The starting design is a helical minibinder of 66 residues, set against an ATP cone domain-containing protein from Clostridium. Every structure and binding effect here comes from computation, and nothing has been measured.

Target sequence: MKVKKRDSRLQEFNLDKIKRTICNASDDIREPMTEGDLNFISDDIEEKVMKRFKDLVLSTELRKIIIETLNELGFRSVSESYENAGKLEEVNE

Starting binder: NKKETLDVVDFAIKEIIKNPSKENAAYLLDLLYAQLKKEKDEKLKKRIIAALVFVNSIYREVARSQ

This is the structural model for those sequences.
């Protein structure tokens, strides 16, 4: 599985990077998460990605799945933090 | 099954109230996640998620106060 960035670069689908990104979003709002939280969320994201896509996922679609998974599991504040961080990067390109 | 899920949910809630430590919260979260992975019924899944939210709220409170 590869991730296609907005600039058309291809990156490996990396669960450790996804975990780190979620962890950073939770740290930004001081809502610590356990390793169990991060492991389950990352596994659930991977399952969704592998079920919905074959070889390629757009970074925009991956962002939607991350937000979806966090909200479903009750991490709405972390989801908002994650979403806001991505919007800021888009504005400051 | 329904009995197994409700027993796990009830145990997790009672146990975190009895022992609100980071270690106990992490243990109980892992127990709840294992049950969620097995459960097929959407109503029971919502019960497990509610328990996860509760245990996590206690985890966050204890983690911040340290």
């Amino acid at each position: 599985m590869k991730v296609k960035k907005r600039d058309s670069r291809l990156q490996e689908f990396n669960l450790d990077k996804i975990k780190r990104t979620i962890c950073n979003a939770s740290d930004d709002i001081r809502e610590p998460m356990t390793e169990g939280d991060l492991n389950f969320i990352s596994d659930d994201i991977e399952e969704k990605v592998m079920k919905r896509f074959k070889d390629l996922v757009l970074s925009t679609e991956l962002r939607k799945i991350i937000i979806e998974t966090l909200n479903e599991l009750g991490f709405r504040s972390v989801s908002e933090s994650y979403e806001n961080a991505g919007k800021l990067e888009e504005v400051n390109e | 099954n329904k009995k197994e899920t409700l027993d796990v949910v009830d145990f997790a809630i009672k146990e975190i109230i009895k022992n609100p430590s980071k270690e106990n919260a992490a243990y109980l979260l892992d127990l709840l996640y294992a049950q969620l992975k097995k459960e097929k019924d959407e109503k029971l899944k919502k019960r497990i998620i509610a328990a996860l939210v509760f245990v996590n709220s206690i985890y966050r409170e204890v983690a911040r106060s340290q």

From the binder's second helix, Leu29 meets target Thr34, Tyr33 lies across target Gly36, Asp37 and Phe40, and Leu36 also touches Phe40. Along the third, Ile49 and Asn56 reach target Leu73 and Phe75, while Tyr59, Arg60, Ala63 and Arg64 follow the target loop from Arg30 to Thr34.

The first replacement in the binder is arginine 60 to isoleucine, at a site resting on target Glu31 and Pro32. Predicted affinity falls sharply. The variant cannot be placed reliably, so no contacts explain why.

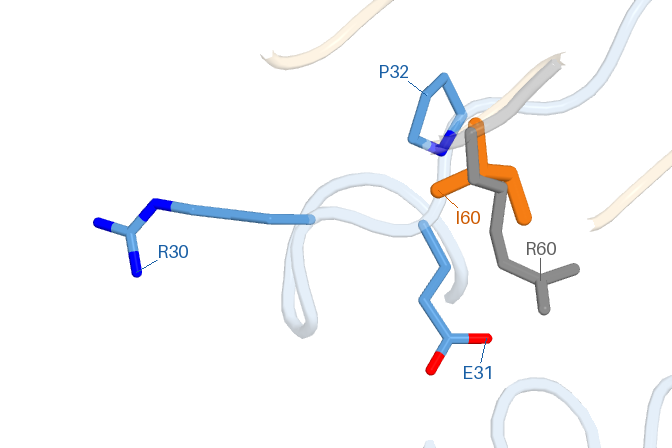
Arginine 60 to isoleucine, laid onto the earlier pose near target Arg30, Glu31 and Pro32, with the old side chain gray, the new one orange and target residues blue. These views use one predicted model apiece and draw its polar contacts as dashes; the text goes by what most predictions agree on, which may be fewer bonds.

Changing isoleucine 49 to leucine reshapes the side chain touching target Leu73. This is predicted to make binding far worse. No dependable pose emerges, which hints that shape matters here as well as greasiness.

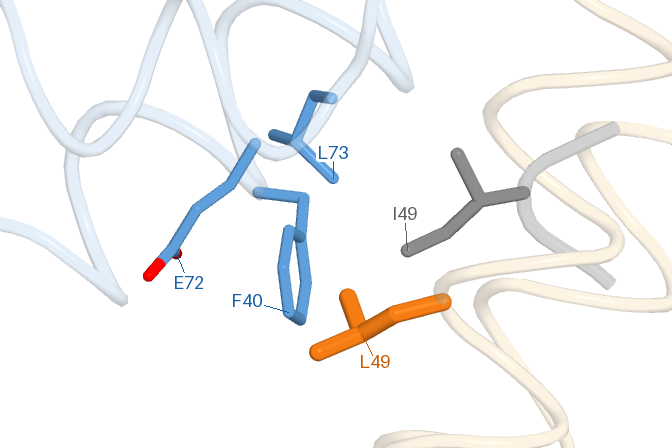
Isoleucine 49 to leucine, near target Phe40, Glu72 and Leu73.

Next is asparagine 56 to arginine, where the asparagine hydrogen-bonds to target Asp37 and touches Phe75. This variant is expected to bind more tightly and becomes the running best. Arginine keeps the Phe75 contact, forms a salt bridge with Asp37 and hydrogen-bonds to the target's Leu73 backbone. Its charge and reach probably outweigh the contacts that fade at binder Leu29, Ile49 and Ala63.

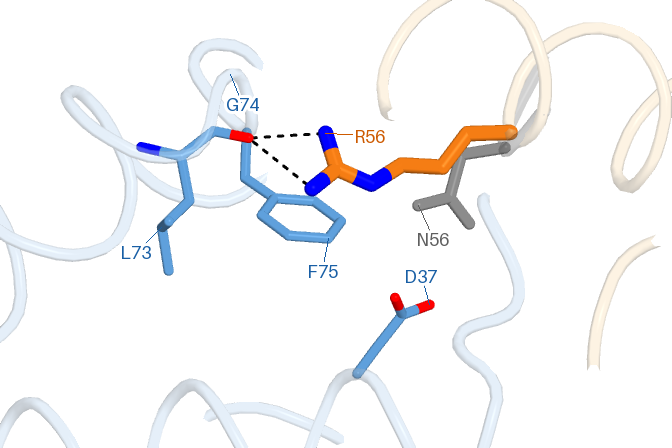
Asparagine 56 to arginine, with target Asp37, Leu73, Gly74 and Phe75.

Consider isoleucine 49 to methionine, at a position now only grazing target Glu72 and Leu73. Computed affinity drops. Methionine settles against Leu73 and binder Ala63 regains target Pro32, so the contacts don't explain the loss.

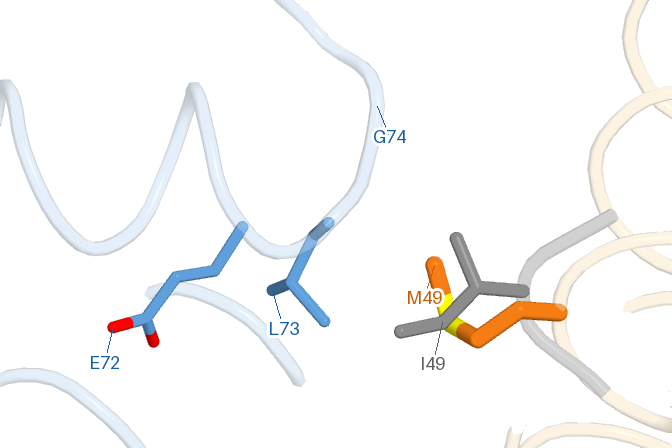
Isoleucine 49 to methionine, beside target Glu72, Leu73 and Gly74.

Valine 53 to alanine comes with tyrosine 59 to arginine. The valine brushes target Gly74, and the tyrosine covers target Pro32 and Thr34. Together they make modelled binding far worse. Arg59 keeps only Thr34, Ala53 has no lasting contact, and binder Arg60 loses its salt bridge to target Glu31. Taking a ring off the proline may contribute.

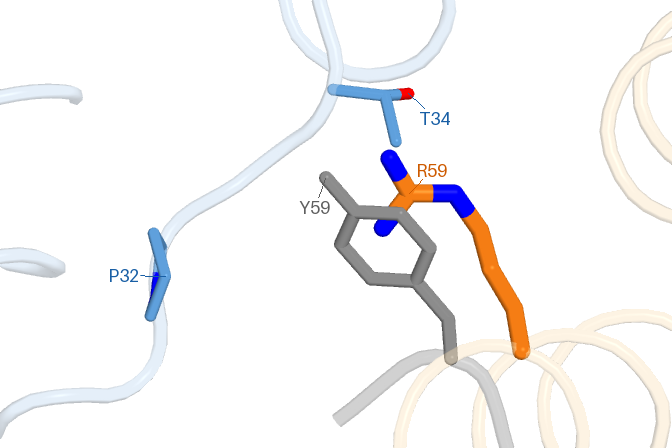
Tyrosine 59 to arginine, by target Pro32 and Thr34.

Another variant combines valine 55 to isoleucine, serine 57 to alanine and alanine 63 to tyrosine. Of the old residues, only Ala63 even skims the target, at Pro32. It is predicted to bind more tightly, and all three replacements are kept. Tyr63 lies against Pro32, and binder Arg64 hydrogen-bonds to the target's Arg30 backbone. Aromatic rings suit proline's flat face, though the gain can't be assigned to one replacement.

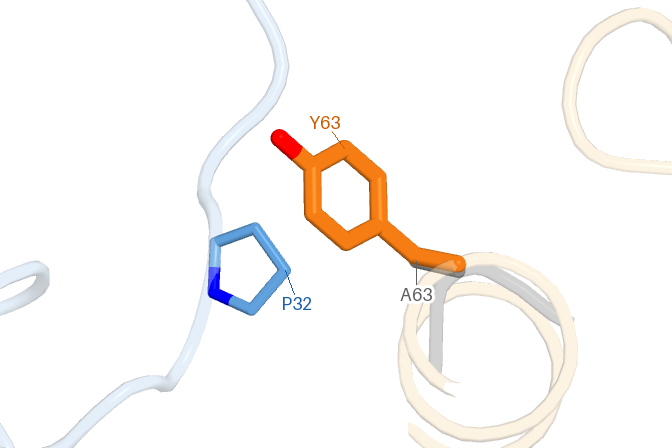
Alanine 63 to tyrosine, next to target Pro32.

Now take tyrosine 33 to alanine with tyrosine 63 to histidine. Tyr33 spans target Gly36, Asp37 and Phe40, hydrogen-bonding to Asp37, while Tyr63 covers target Pro32. Predicted affinity plunges, leaving the pose uncertain. Shrinking both side chains plausibly removes too much contact surface.

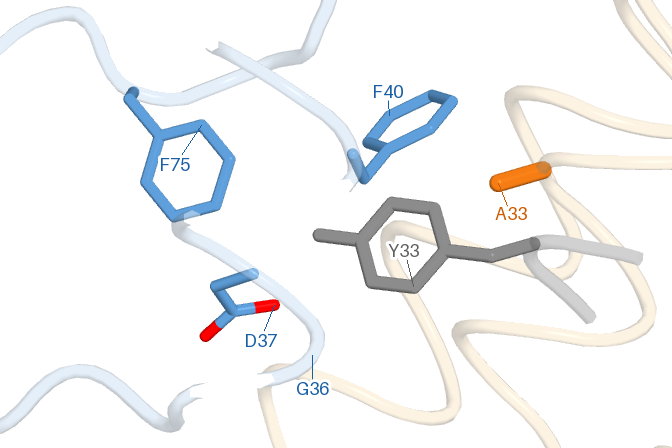
Tyrosine 33 to alanine, with target Gly36, Asp37, Phe40 and Phe75.

Leucine 36 to glutamate, arginine 56 to methionine and tyrosine 63 to leucine alter partners of target Phe40, Asp37 and Pro32, respectively. They make computed binding much worse, with no trustworthy placement. A charge beside Phe40 and the loss of Asp37's positive partner are both likely costs.

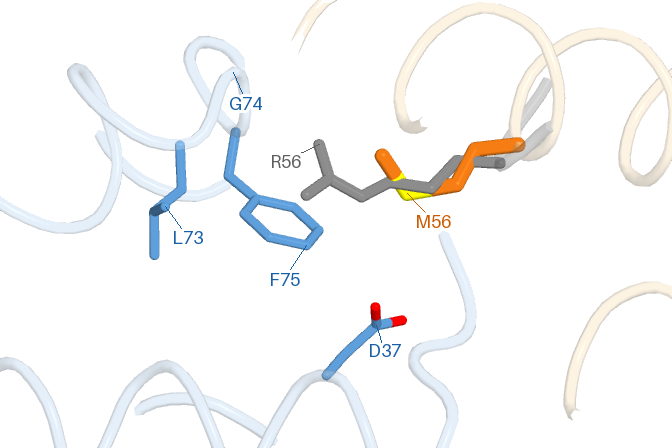
Arginine 56 to methionine, laid onto the earlier pose near target Asp37, Leu73 and Phe75.

In the second helix come aspartate 30 to serine, leucine 36 to tryptophan and lysine 37 to glutamate. The aspartate grazes target Gly36, the leucine leans on target Phe40, and the lysine just reaches that ring. This variant is expected to bind far less tightly. Trp36 spreads over target Phe40, Glu72 and Leu73, but Glu37 lands near target Asp44 and Glu47, and binder Tyr33 and Tyr59 lose some packing. Charge repulsion, extra bulk or both may be responsible.

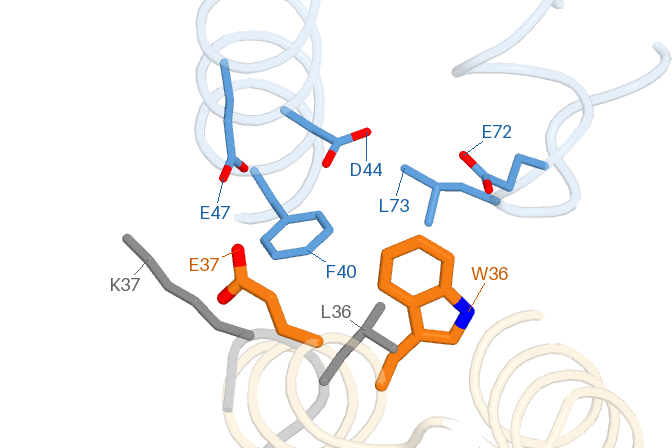
Leucine 36 to tryptophan and lysine 37 to glutamate, among target Phe40, Asp44, Glu47, Glu72 and Leu73.

Consider arginine 64 to glutamine, where the arginine hydrogen-bonds to the target's Arg30 backbone. Modelled affinity is about the same, and the running best stands. Glutamine makes the same bond, which apparently needs no charge.

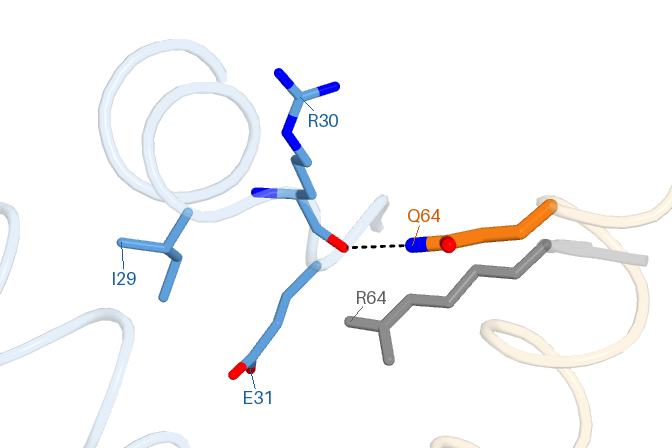
Arginine 64 to glutamine, beside target Ile29, Arg30 and Glu31.

Arginine 47 to alanine, arginine 56 to asparagine and alanine 57 to serine arrive together. Of these, only Arg56 engages the target, at Asp37, Leu73 and Phe75. The set makes predicted binding worse. Asn56 retains Phe75 but offers Asp37 only a hydrogen bond, and binder Arg60 loses its salt bridge. These losses may outweigh binder Lys37's new contacts with target Phe40 and Asp43.

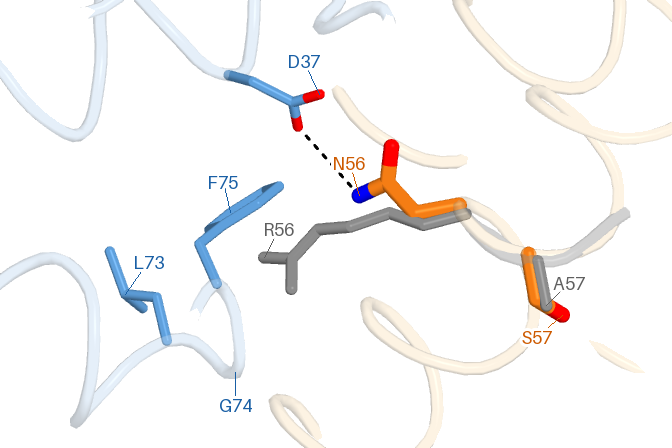
Arginine 56 to asparagine and alanine 57 to serine, near target Asp37, Leu73 and Phe75.

The next variant carries leucine 29 to phenylalanine, arginine 60 to glutamine and tyrosine 63 to asparagine. On the target, the leucine skims Thr34 and Asp37, the arginine pairs with Glu31, and the tyrosine covers Pro32. It is computed to bind far less tightly. Without a reliable pose, the cause stays open.

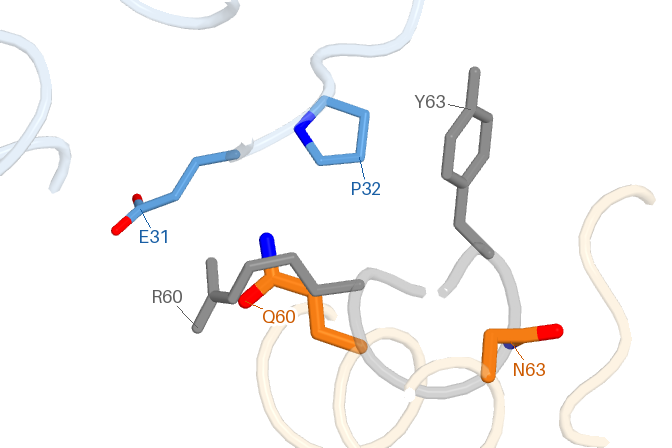
Arginine 60 to glutamine and tyrosine 63 to asparagine, laid onto the earlier pose by target Glu31 and Pro32.

Take tyrosine 33 to glutamate, tyrosine 59 to phenylalanine and arginine 64 to leucine. The old residues meet the target around Asp37, at Pro32 and Thr34, and at Arg30, respectively. Predicted affinity falls steeply, and no convincing placement is found. An acid facing Asp37 is one plausible cause.

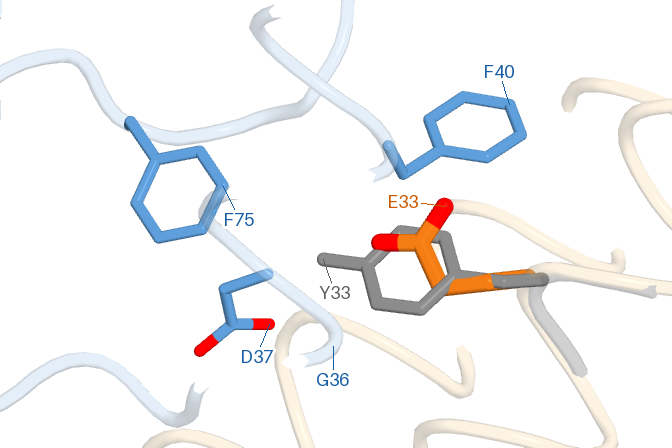
Tyrosine 33 to glutamate, laid onto the earlier pose near target Gly36, Asp37 and Phe40.

Leucine 29 to methionine and arginine 64 to lysine change a residue brushing target Thr34 and Asp37 and another bonded to the target's Arg30 backbone. The pair makes modelled binding worse. Met29 stays marginal, Lys64 lets go, and binder Arg56 trades its salt bridge for a bond to the target's Gly74 backbone. The lost polar links probably matter.

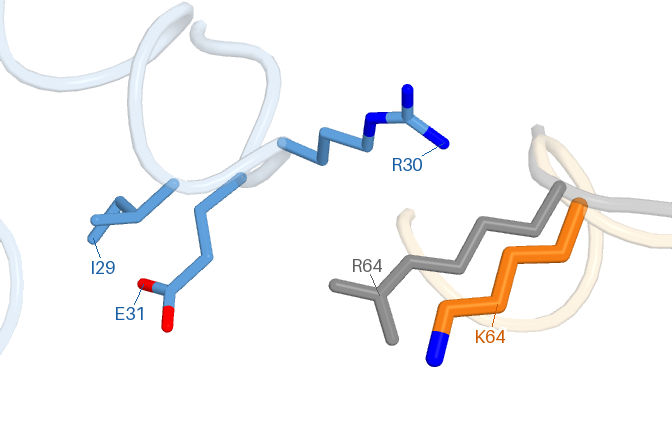
Arginine 64 to lysine, with target Ile29, Arg30 and Glu31.

Isoleucine 16 to alanine is paired with arginine 60 to isoleucine. Ile16 is off the interface in the first helix, while Arg60 forms a salt bridge with target Glu31. This variant is predicted to bind more tightly and becomes the running best. Ile60 rests on Glu31, binder Val53 meets target Gly74, and binder Arg64 adds a bond to the target's Ile29 backbone, despite nearing the positive Arg30. The same replacement at 60 fared badly in the starting design, so its effect seems to depend on Ala16, the replacements kept since, or both.

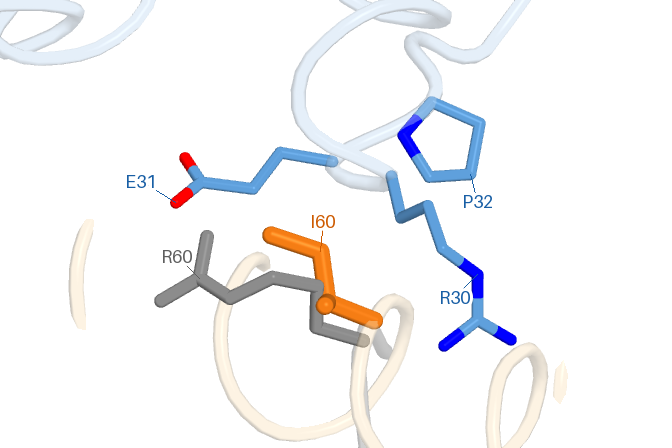
Arginine 60 to isoleucine, beside target Arg30, Glu31 and Pro32.

Consider tyrosine 63 to valine with arginine 64 to histidine, at sites touching target Pro32 and the Ile29 and Arg30 backbone. Computed affinity hardly moves, and neither is kept. Val63 still touches Pro32 and His64 still bonds to Arg30. Relief of charge repulsion may offset the lost Ile29 bond.

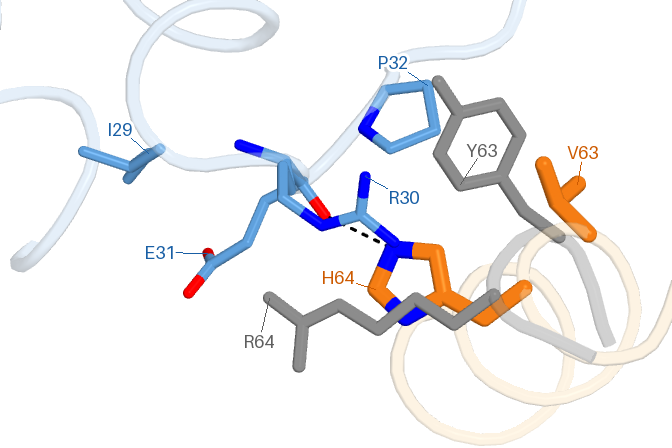
Tyrosine 63 to valine and arginine 64 to histidine, along target Ile29 to Pro32.

Lysine 43 to isoleucine, tyrosine 59 to arginine and isoleucine 60 to arginine follow. The lysine has no stable target partner, the tyrosine covers target Pro32 and Thr34, and the isoleucine touches target Glu31. The combination makes predicted binding worse. Arg59 bonds to the Pro32 backbone and pairs with target Asp37, and Arg60 pairs with Glu31. But binder Arg56 loses its salt bridge and Arg64 its backbone bonds, so the new links may simply displace established ones.

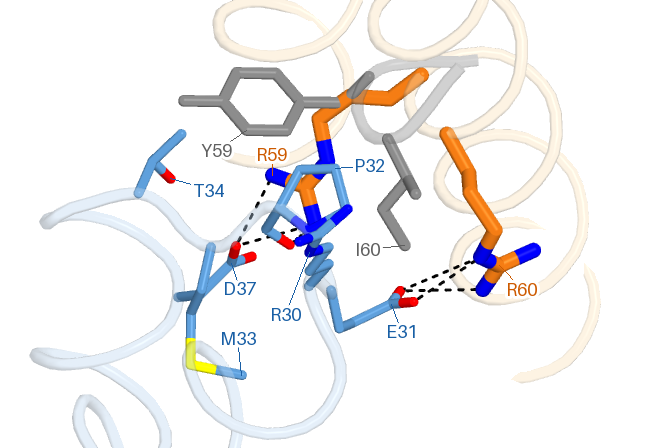
Tyrosine 59 to arginine and isoleucine 60 to arginine, near target Glu31, Pro32, Thr34 and Asp37.

Leucine 29 to arginine joins arginine 64 to glutamine. The leucine grazes target Thr34 and Asp37, and the arginine holds the target backbone at Ile29 and Arg30. This variant is expected to bind less tightly. Arg29 pairs with Asp37 and Gln64 keeps the Arg30 bond, but binder Arg56 swings from the target's Leu73 backbone to Glu31 and Pro32, and binder Tyr59 leaves Thr34. Another arginine near Asp37 again seems to unsettle Arg56.

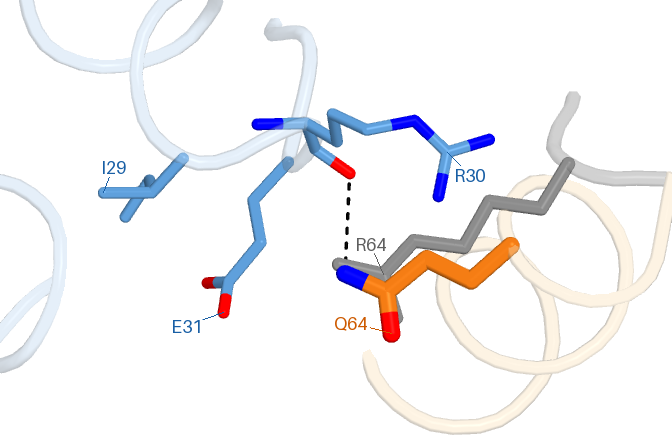
Arginine 64 to glutamine, by target Ile29, Arg30 and Glu31.

Take valine 8 to leucine with isoleucine 55 to valine, neither in steady contact with the target. Predicted affinity is essentially unchanged, and the running best stays. Both new residues remain off the interface, which likely explains this, although binder Val53 slips off target Gly74.

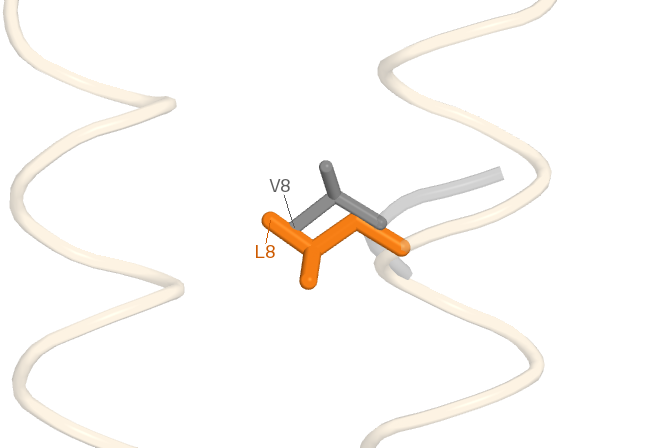
Valine 8 to leucine, with no target residue close enough to draw.

The overall best design carries isoleucine 16 to alanine, valine 55 to isoleucine, asparagine 56 to arginine, serine 57 to alanine, arginine 60 to isoleucine and alanine 63 to tyrosine. It is predicted to bind far better than the start, through a confidently modelled interface.

Final binder: NKKETLDVVDFAIKEAIKNPSKENAAYLLDLLYAQLKKEKDEKLKKRIIAALVFIRAIYIEVYRSQ

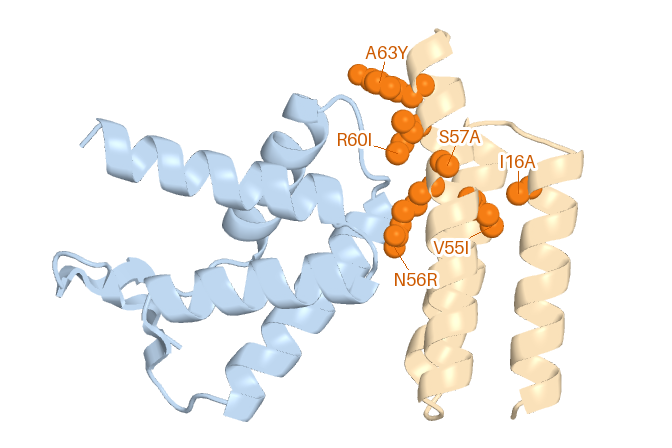
The final complex, with the target pale blue, the binder pale orange and side chains that differ from the start as orange spheres.

The predictions favor a binder built around target Asp37, with Tyr33 hydrogen-bonding to it and Arg56 supplying the opposite charge while reaching target Leu73 and Phe75. Nearby, they favor moderately sized hydrophobic residues: Leu36 on target Phe40, Val53 on target Gly74, and Ile49, rather than leucine or methionine, on target Leu73.

Along the target loop, they favor Tyr59 over Pro32 and Thr34, a side chain at 63 that covers Pro32, and a hydrogen-bond donor at 64 for the Arg30 backbone. Tyrosine and arginine fill these last two roles, with valine and histidine together doing about as well. Isoleucine at 60 is favored only alongside the other retained replacements.

The patterns to avoid, inferred from combined replacements, are acids at binder positions 33, 36 and 37, loss of the tyrosines at 33 and 59, and extra arginines that compete with Arg56 for target Asp37.